Mutating a minibinder against a WYL domain-containing protein

The target was a WYL domain-containing protein from Bacillota, possibly just one domain of it. Its binding site combined an exposed strand edge, the end of a helix and several loops.

Target sequence: MLLSDQQKYIISVLKQVKYIRLRQLYSLTVQHYRKERFEISQHRMDVMLRQLRTGTNFVYFQEDVVCYGKRTVDERYLEAVDVMLELTYCEPEFFSCERLEPPRLLRFTGQTRKLSFLHTVAWMDTPYRIMAIQRMKGERLIWISDRSNGYGIELPHHHILAVRQEDGTHRFFGSQEPEKI

Starting minibinder, 67 residues: MKYTEFDLKDYREAQELNKELNKKLEKSEKEDLSDKIIKEVEEAYDYFIANMPDYIEFLKKAIKILE

Folding the sequences together gives this model.
């Protein structure tokens, strides 16, 4: 199958994320090409994805999720993709889900070489797992939570808290140093 | 743990300034000054993620120094 430049871009994203919701992939693709002054309609996106599905042996659909290869879908990971897109205005520079130990879900960066910060989105699961996490050098933790108080736990590192809202978006909080005597 | 809500606009502004600072750091011939700026950001990283206005001010100053 001959691939258009836009389809090559879509495949490159799928290789990085492994799977992603259609709406998330559309947001990434639209924002990417808007910088080149090219507007991609939803219809054009749907056509390109249908062509990839039928013309390749590695693009799969599972309901509203597009996968690079067959795989099990983790809804927590898909929420982590939403958090990344919200923080980066749908313009992440680099992102990966590979070789991340739980509770980590997704890692991305917002800049290039000299002063780079690794943003890691993680699921606020259990107190033990959360308290046991060891930050990598330059890693910024972003915890997904359903509670604005972070379950009342004193976490060992400064972090961003992404609190889920009813509409599926997040509100973002920076942790403060706890007061001490 | 105390939490302070921040606006996505401030977070995104800090990221754009950080991109600009990185470009200046790559082009700078003042290696000692560049290394000092990098070290200061790395040492204060945790503080900056909780204090976006302070981070923005720091980045603006650092960019200006490297002009």
């Amino acid at each position: 199958m001959l691939l258009s430049d836009q389809q090559k871009y879509i495949i490159s994203v799928l290789k990085q994320v492994k799977y992603i919701r259609l709406r998330q992939l559309y947001s990434l693709t639209v924002q990417h090409y808007r910088k080149e002054r090219f507007e991609i309609s939803q219809h054009r996106m749907d056509v390109m994805l249908r062509q990839l599905r039928t013309g390749t042996n590695f693009v799969y659909f599972q309901e509203d999720v597009v996968c690079y290869g067959k795989r099990t879908v983790d809804e927590r990971y898909l929420e982590a993709v939403d958090v990344m897109l919200e923080l980066t205005y749908c313009e992440p520079e680099f992102f990966s889900c590979e070789r991340l130990e739980p509770p980590r879900l997704l890692r991305f960066t917002g800049q290039t070489r000299k002063l780079s910060f690794l943003h890691t989105v993680a699921w606020m699961d259990t107190p033990y797992r959360i308290m046991a996490i060891q930050r990598m050098k330059g890693e910024r933790l972003i915890w997904i939570s359903d509670r604005s108080n972070g379950y009342g736990i004193e976490l060992p590192h400064h972090h961003i808290l992404a609190v889920r809202q009813e509409d599926g978006t997040h509100r973002f909080f920076g942790s403060q140093e706890p007061e001490k005597i | 743990m105390k939490y302070t809500e921040f606006d996505l606009k401030d977070y995104r502004e800090a990221q754009e300034l950080n991109k600009e600072l990185n470009k200046k750091l790559e082009k700078s011939e003042k290696e000692d000054l560049s290394d000092k700026i990098i070290k200061e950001v790395e040492e204060a990283y945790d503080y900056f993620i909780a204090n976006m206005p302070d981070y923005i001010e720091f980045l603006k100053k650092a960019i200006k120094i490297l002009e």

All structures and outcomes here were computed, not measured in an assay.

In the starting model, a short binder strand paired with the target's backbone from Phe172 to Gln176. The binder's first helix ran past the target's Leu87 and Tyr89 toward its Leu115 loop, while the second faced the target's Phe117, Arg140 and His158.

After L8H, the binder showed a predicted loss in affinity relative to the start. Leu8, in the first helix, had rested against the target's Glu86, Leu87 and Phe172. Histidine kept those neighbours and hydrogen-bonded to the Glu86 backbone, but its polar ring may have fitted this largely greasy patch less well.

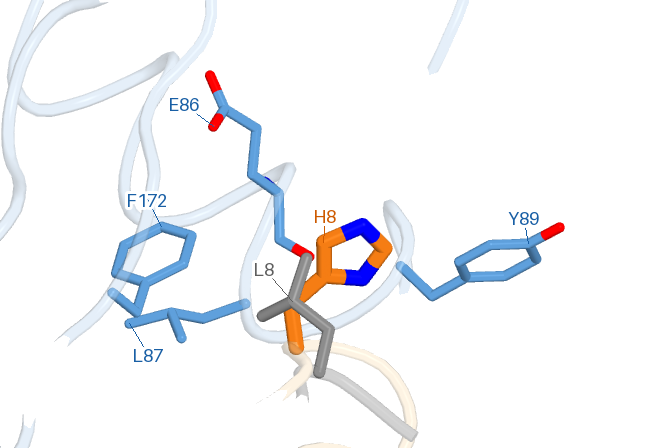
L8H beside target Glu86, Leu87 and Phe172, with the old side chain gray, the new one orange and target residues blue. These views use one predicted model apiece and draw its polar contacts as dashes; some don't hold up in repeat predictions, and the text doesn't count them.

The F6H+R12D mutant was predicted to bind less avidly than the start. His6 preserved the backbone pairing but lost phenylalanine's contacts with the target's Ile160 and Phe173, while Asp12 lost arginine's hydrogen bond to the target's Glu86 backbone. Poorer hydrophobic packing was a plausible cause, though neither mutation was tested alone.

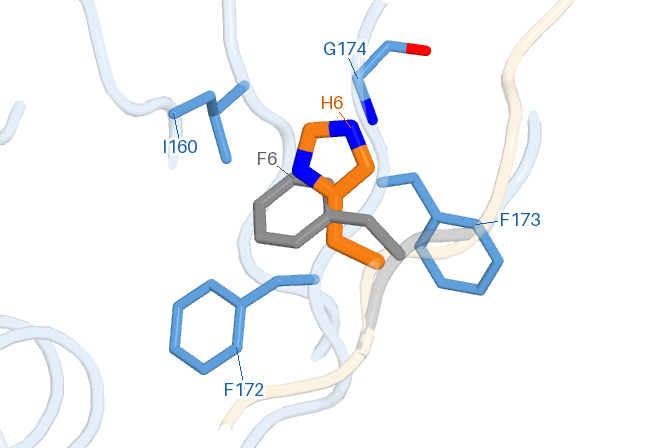
F6H beside target Ile160, Phe172, Phe173 and Gly174.

Where Y3W+Y55Q was made, predicted affinity slipped. On the binder's strand, tryptophan touched more of the target but gave up tyrosine's hydrogen bond to the target's His159. Tyr55, in the third helix, had only grazed the target's Phe117, and glutamine made no lasting contact. Either mutation could have been responsible.

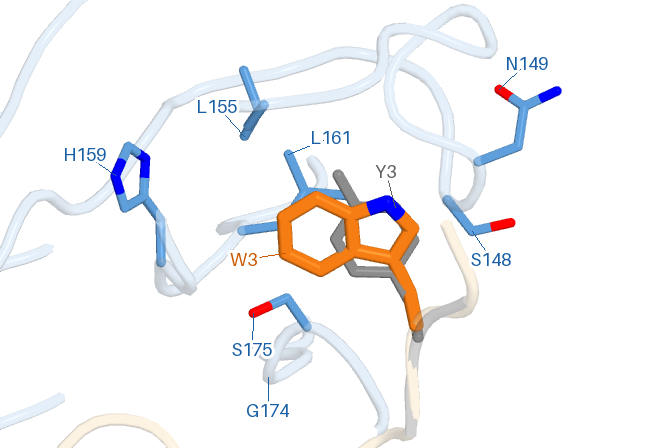
Y3W among target Asn149, Leu155, His159 and Leu161.

After L8N+Y11I, computed affinity was about level with the start, which remained the best design so far. Asn8 traded leucine's packing for a backbone hydrogen bond to the target's Tyr89. Ile11 lost tyrosine's hydrogen bond to the target's His119 and most of its packing. New contacts, including a salt bridge from binder Lys19 to target Glu91, may have compensated.

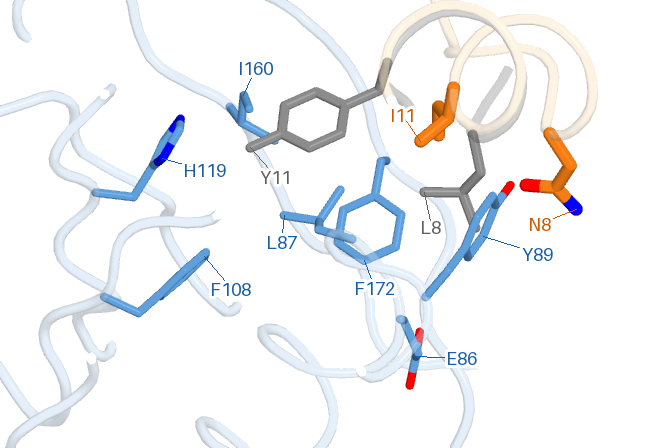
L8N+Y11I near target Leu87, Tyr89, His119 and Phe172.

The Y3K+D46G mutant was expected to bind about as well as the start and was not kept. Lys3 left the target's His159 and Leu161 and bonded to its Asn149 backbone. Gly46, in the second helix, lost aspartate's salt bridge to the target's Arg135 but bonded backbone to backbone with its Glu177. The exchanges seemed to cancel.

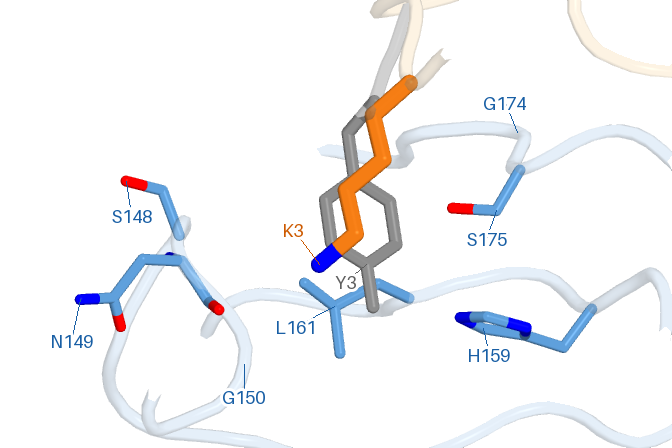
Y3K near target Asn149, His159, Leu161 and Ser175.

Where D54K was made, predicted affinity climbed, making this the best design so far. Neither residue at this third-helix position kept up any contact with the target. Elsewhere, the backbone of binder Glu42 gained a hydrogen bond to target Arg140 and other contacts shifted, but none clearly explained the benefit of reversing the charge.

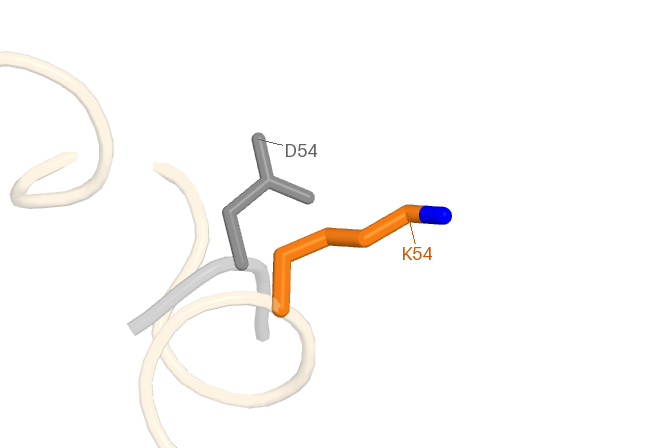
D54K, with no target residue close enough to be drawn.

After D46A+A50E, the binder showed a modelled loss in affinity relative to the D54K design. There, Asp46 had formed salt bridges with the target's Arg135 and Arg140, which alanine could not. Glu50, in the loop after the second helix, hydrogen-bonded to the target's His158 but sat near its Glu177. Lost attraction and new repulsion could both have contributed.

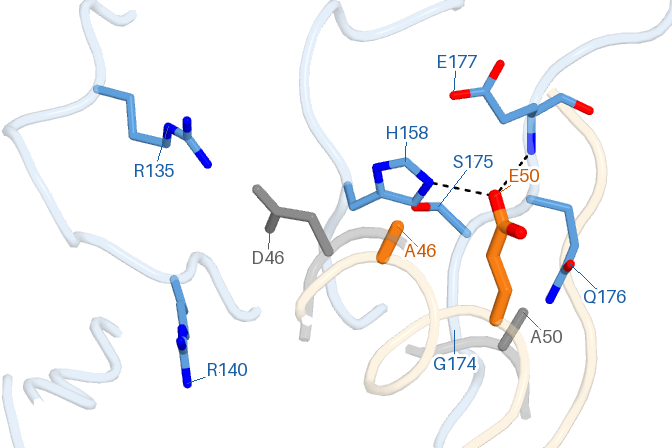
D46A+A50E near target Arg135, Arg140, His158 and Glu177.

The V41M+A50L mutant was predicted to bind less avidly than the best design so far. Met41, in the second helix, touched the target's Leu115 as valine had. Leu50 reached the target's His158 but lost alanine's contact with its Gly174. Both larger residues at position 50 thus accompanied losses, hinting at limited room, although neither was tested alone.

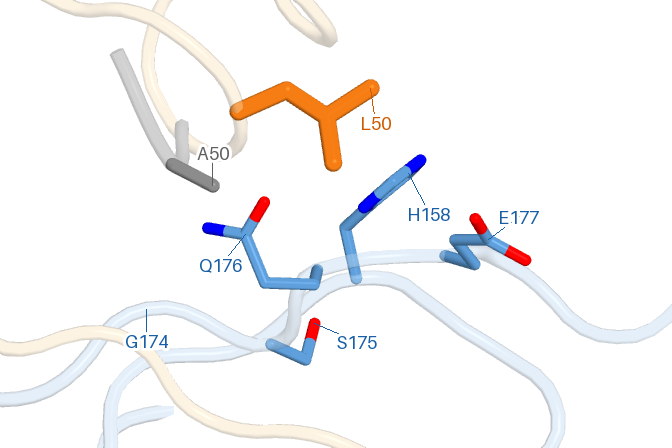
A50L near target His158, Gly174 and Gln176.

Where N18T+E26I was made, predicted affinity climbed sharply, and both first-helix mutations were carried forward with D54K. In the preceding best design, Asn18 and Glu26 had only brushed the target. Thr18 now settled against the target's Leu115, and Ile26 against its Arg113 and Lys114, whose long side chains offer nonpolar surface. Closer packing along this loop probably helped, but the credit belonged to the pair.

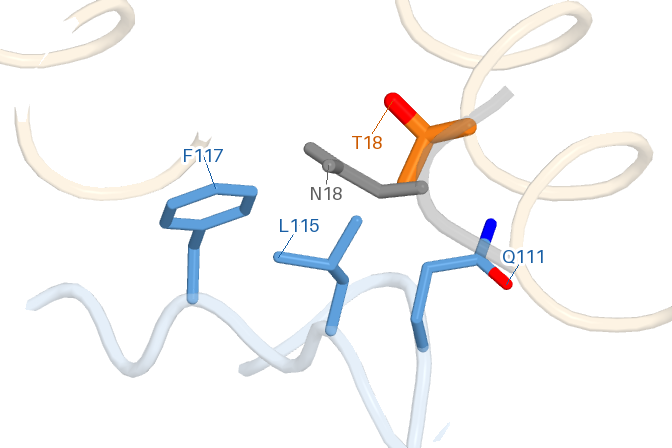
N18T beside target Gln111, Leu115 and Phe117.

After N22Q, the binder showed a large predicted loss in affinity relative to that new best design. Asn22, on the same helix face, had hydrogen-bonded to the target's backbone at Arg113 and Leu115. Glutamine kept the Leu115 bond but lost the one to Arg113. It carries the same amide on a longer arm, so the problem was probably geometric.

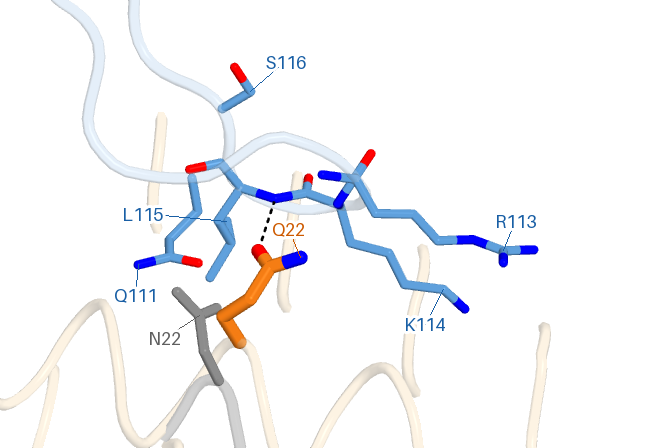
N22Q beside target Gln111, Arg113, Lys114 and Leu115.

The L8R mutant was expected to bind less avidly than the best design so far. Arginine bonded to the target's Glu86 backbone and reached its Tyr89, but gave up leucine's contact with its Leu87. As with histidine, a new hydrogen bond apparently did not pay for a bulky polar group here.

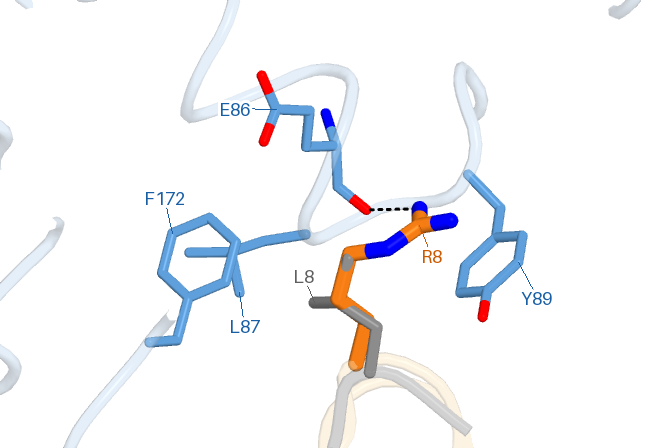
L8R beside target Glu86, Leu87, Tyr89 and Phe172.

Where F6K+N22K was made, predicted affinity fell steeply. The mutant could not be placed reliably on the target, so its contacts were unknown. Phe6 had nestled among the target's Leu87, Ile160, Phe172 and Phe173, and Asn22 had held the backbone of the target's Leu115 loop. A long, charged lysine plausibly suited neither job.

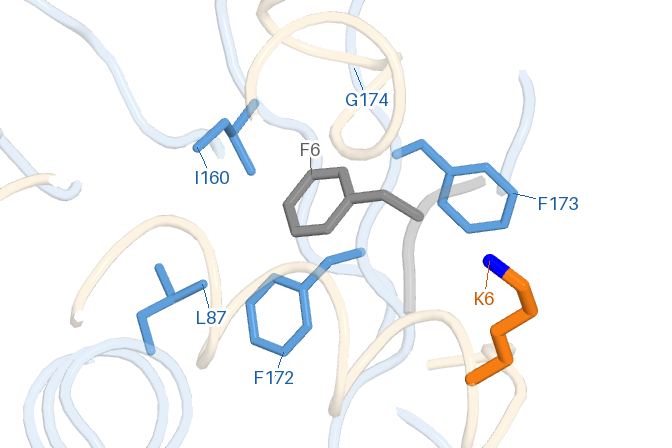
F6K laid onto the earlier design's pose, near target Leu87, Ile160, Phe172 and Phe173.

After Y3Q+R12Y, the binder showed a predicted gain in affinity and became the best design so far. Gln3 kept the hydrogen bond to the target's His159 and added bonds to its backbone at Gly152 and Ile153, as suits an amide that can both donate and accept. Tyr12 lay against the target's Tyr89, like arginine, and restored a bond to its Glu86 backbone. Either mutation, or both, could have supplied the gain.

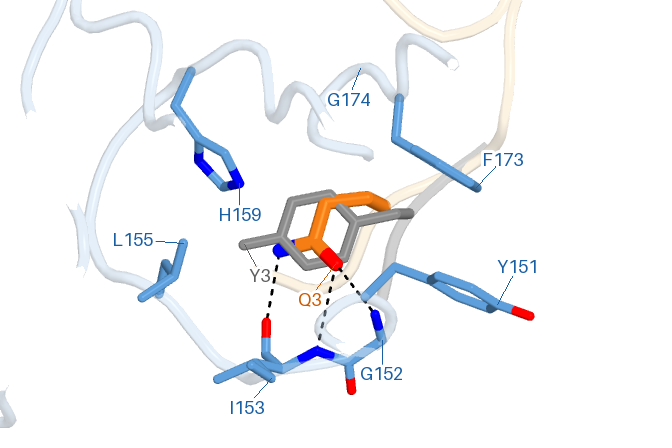
Y3Q near target Gly152, Ile153, His159 and Phe173.

The T18Y mutant was predicted to bind far less avidly than that design. Tyrosine kept threonine's contact with the target's Leu115 and also reached its Phe117, but binder Asn22 lost its bond to the target's Arg113 backbone. The large ring may have disturbed the fit between helix and loop.

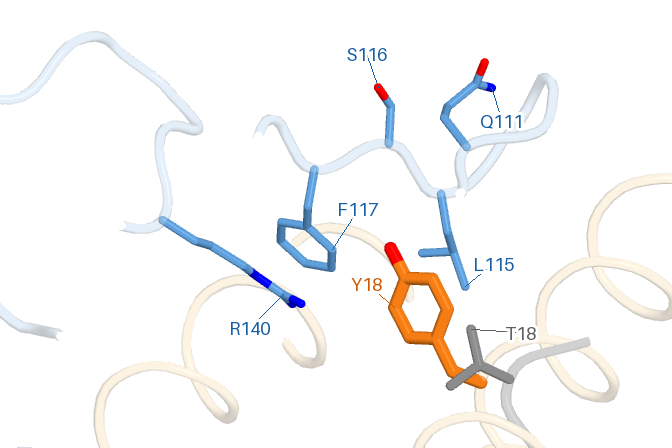
T18Y near target Gln111, Leu115 and Phe117.

Where M1L+Y45E was made, computed affinity dropped far below that of the best design so far. At the binder's N terminus, Leu1 lost the backbone hydrogen bonds Met1 had made to the target's Glu154 and Leu155. In the second helix, Glu45 gained a salt bridge to the target's Arg140 but lost tyrosine's packing and hydrogen bond with its His119. The new charge pair apparently did not cover these losses, and binder Asn22 again let go of target Arg113.

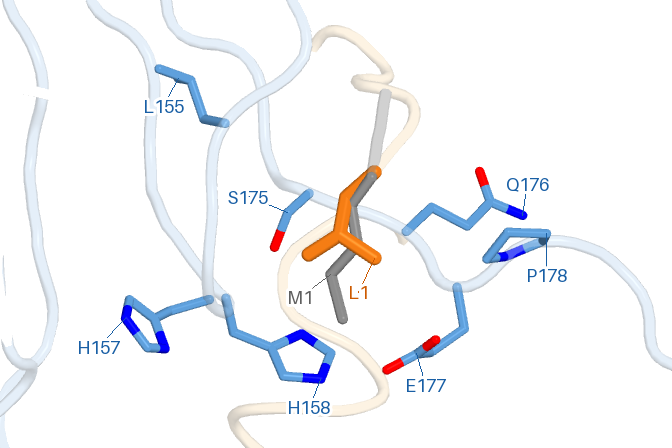
M1L near target Leu155, His157, His158 and Ser175.

The overall best design was Y3Q+R12Y+N18T+E26I+D54K, which had a confidently modelled interface and was predicted to bind far better than the start.

Final sequence: MKQTEFDLKDYYEAQELTKELNKKLIKSEKEDLSDKIIKEVEEAYDYFIANMPKYIEFLKKAIKILE

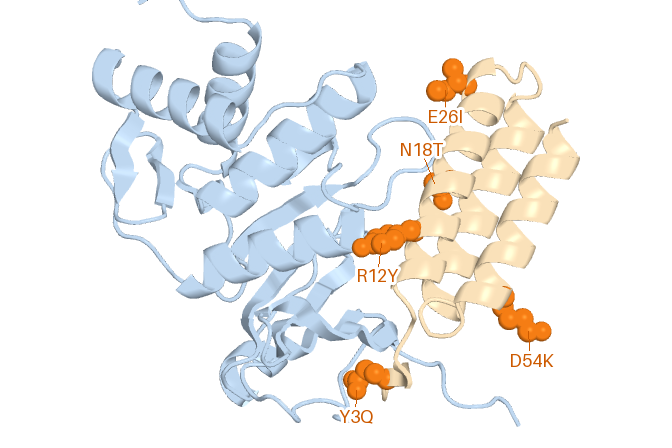
The whole final complex, with the target pale blue, the binder pale orange and side chains that differ from the start as orange spheres.

For this target, the predictions favored a binder that paired with the exposed strand edge while gripping the Leu115 loop. Near the strand, that meant the binder's hydrophobic Phe6 and Leu8, with hydrogen-bonding Gln3 and aromatic Tyr12, which arrived together. Along the loop, it meant the short amide of binder Asn22, flanked by compact Thr18 and nonpolar Ile26, also introduced as a pair. The favored designs kept aromatic Tyr45 against target Phe117 and His119, and small Ala50 beside target Gly174. Lysine was preferred to aspartate at binder position 54 for no evident reason, while the salt bridging of Asp46 looked replaceable in one combination.

The predictions argued most clearly against a longer side chain at binder position 22, a large ring at 18, and histidine or arginine at 8. With less certainty, because the mutations came in pairs, they also disfavored polar or charged residues at 6, glutamate at 45 and larger residues at 50.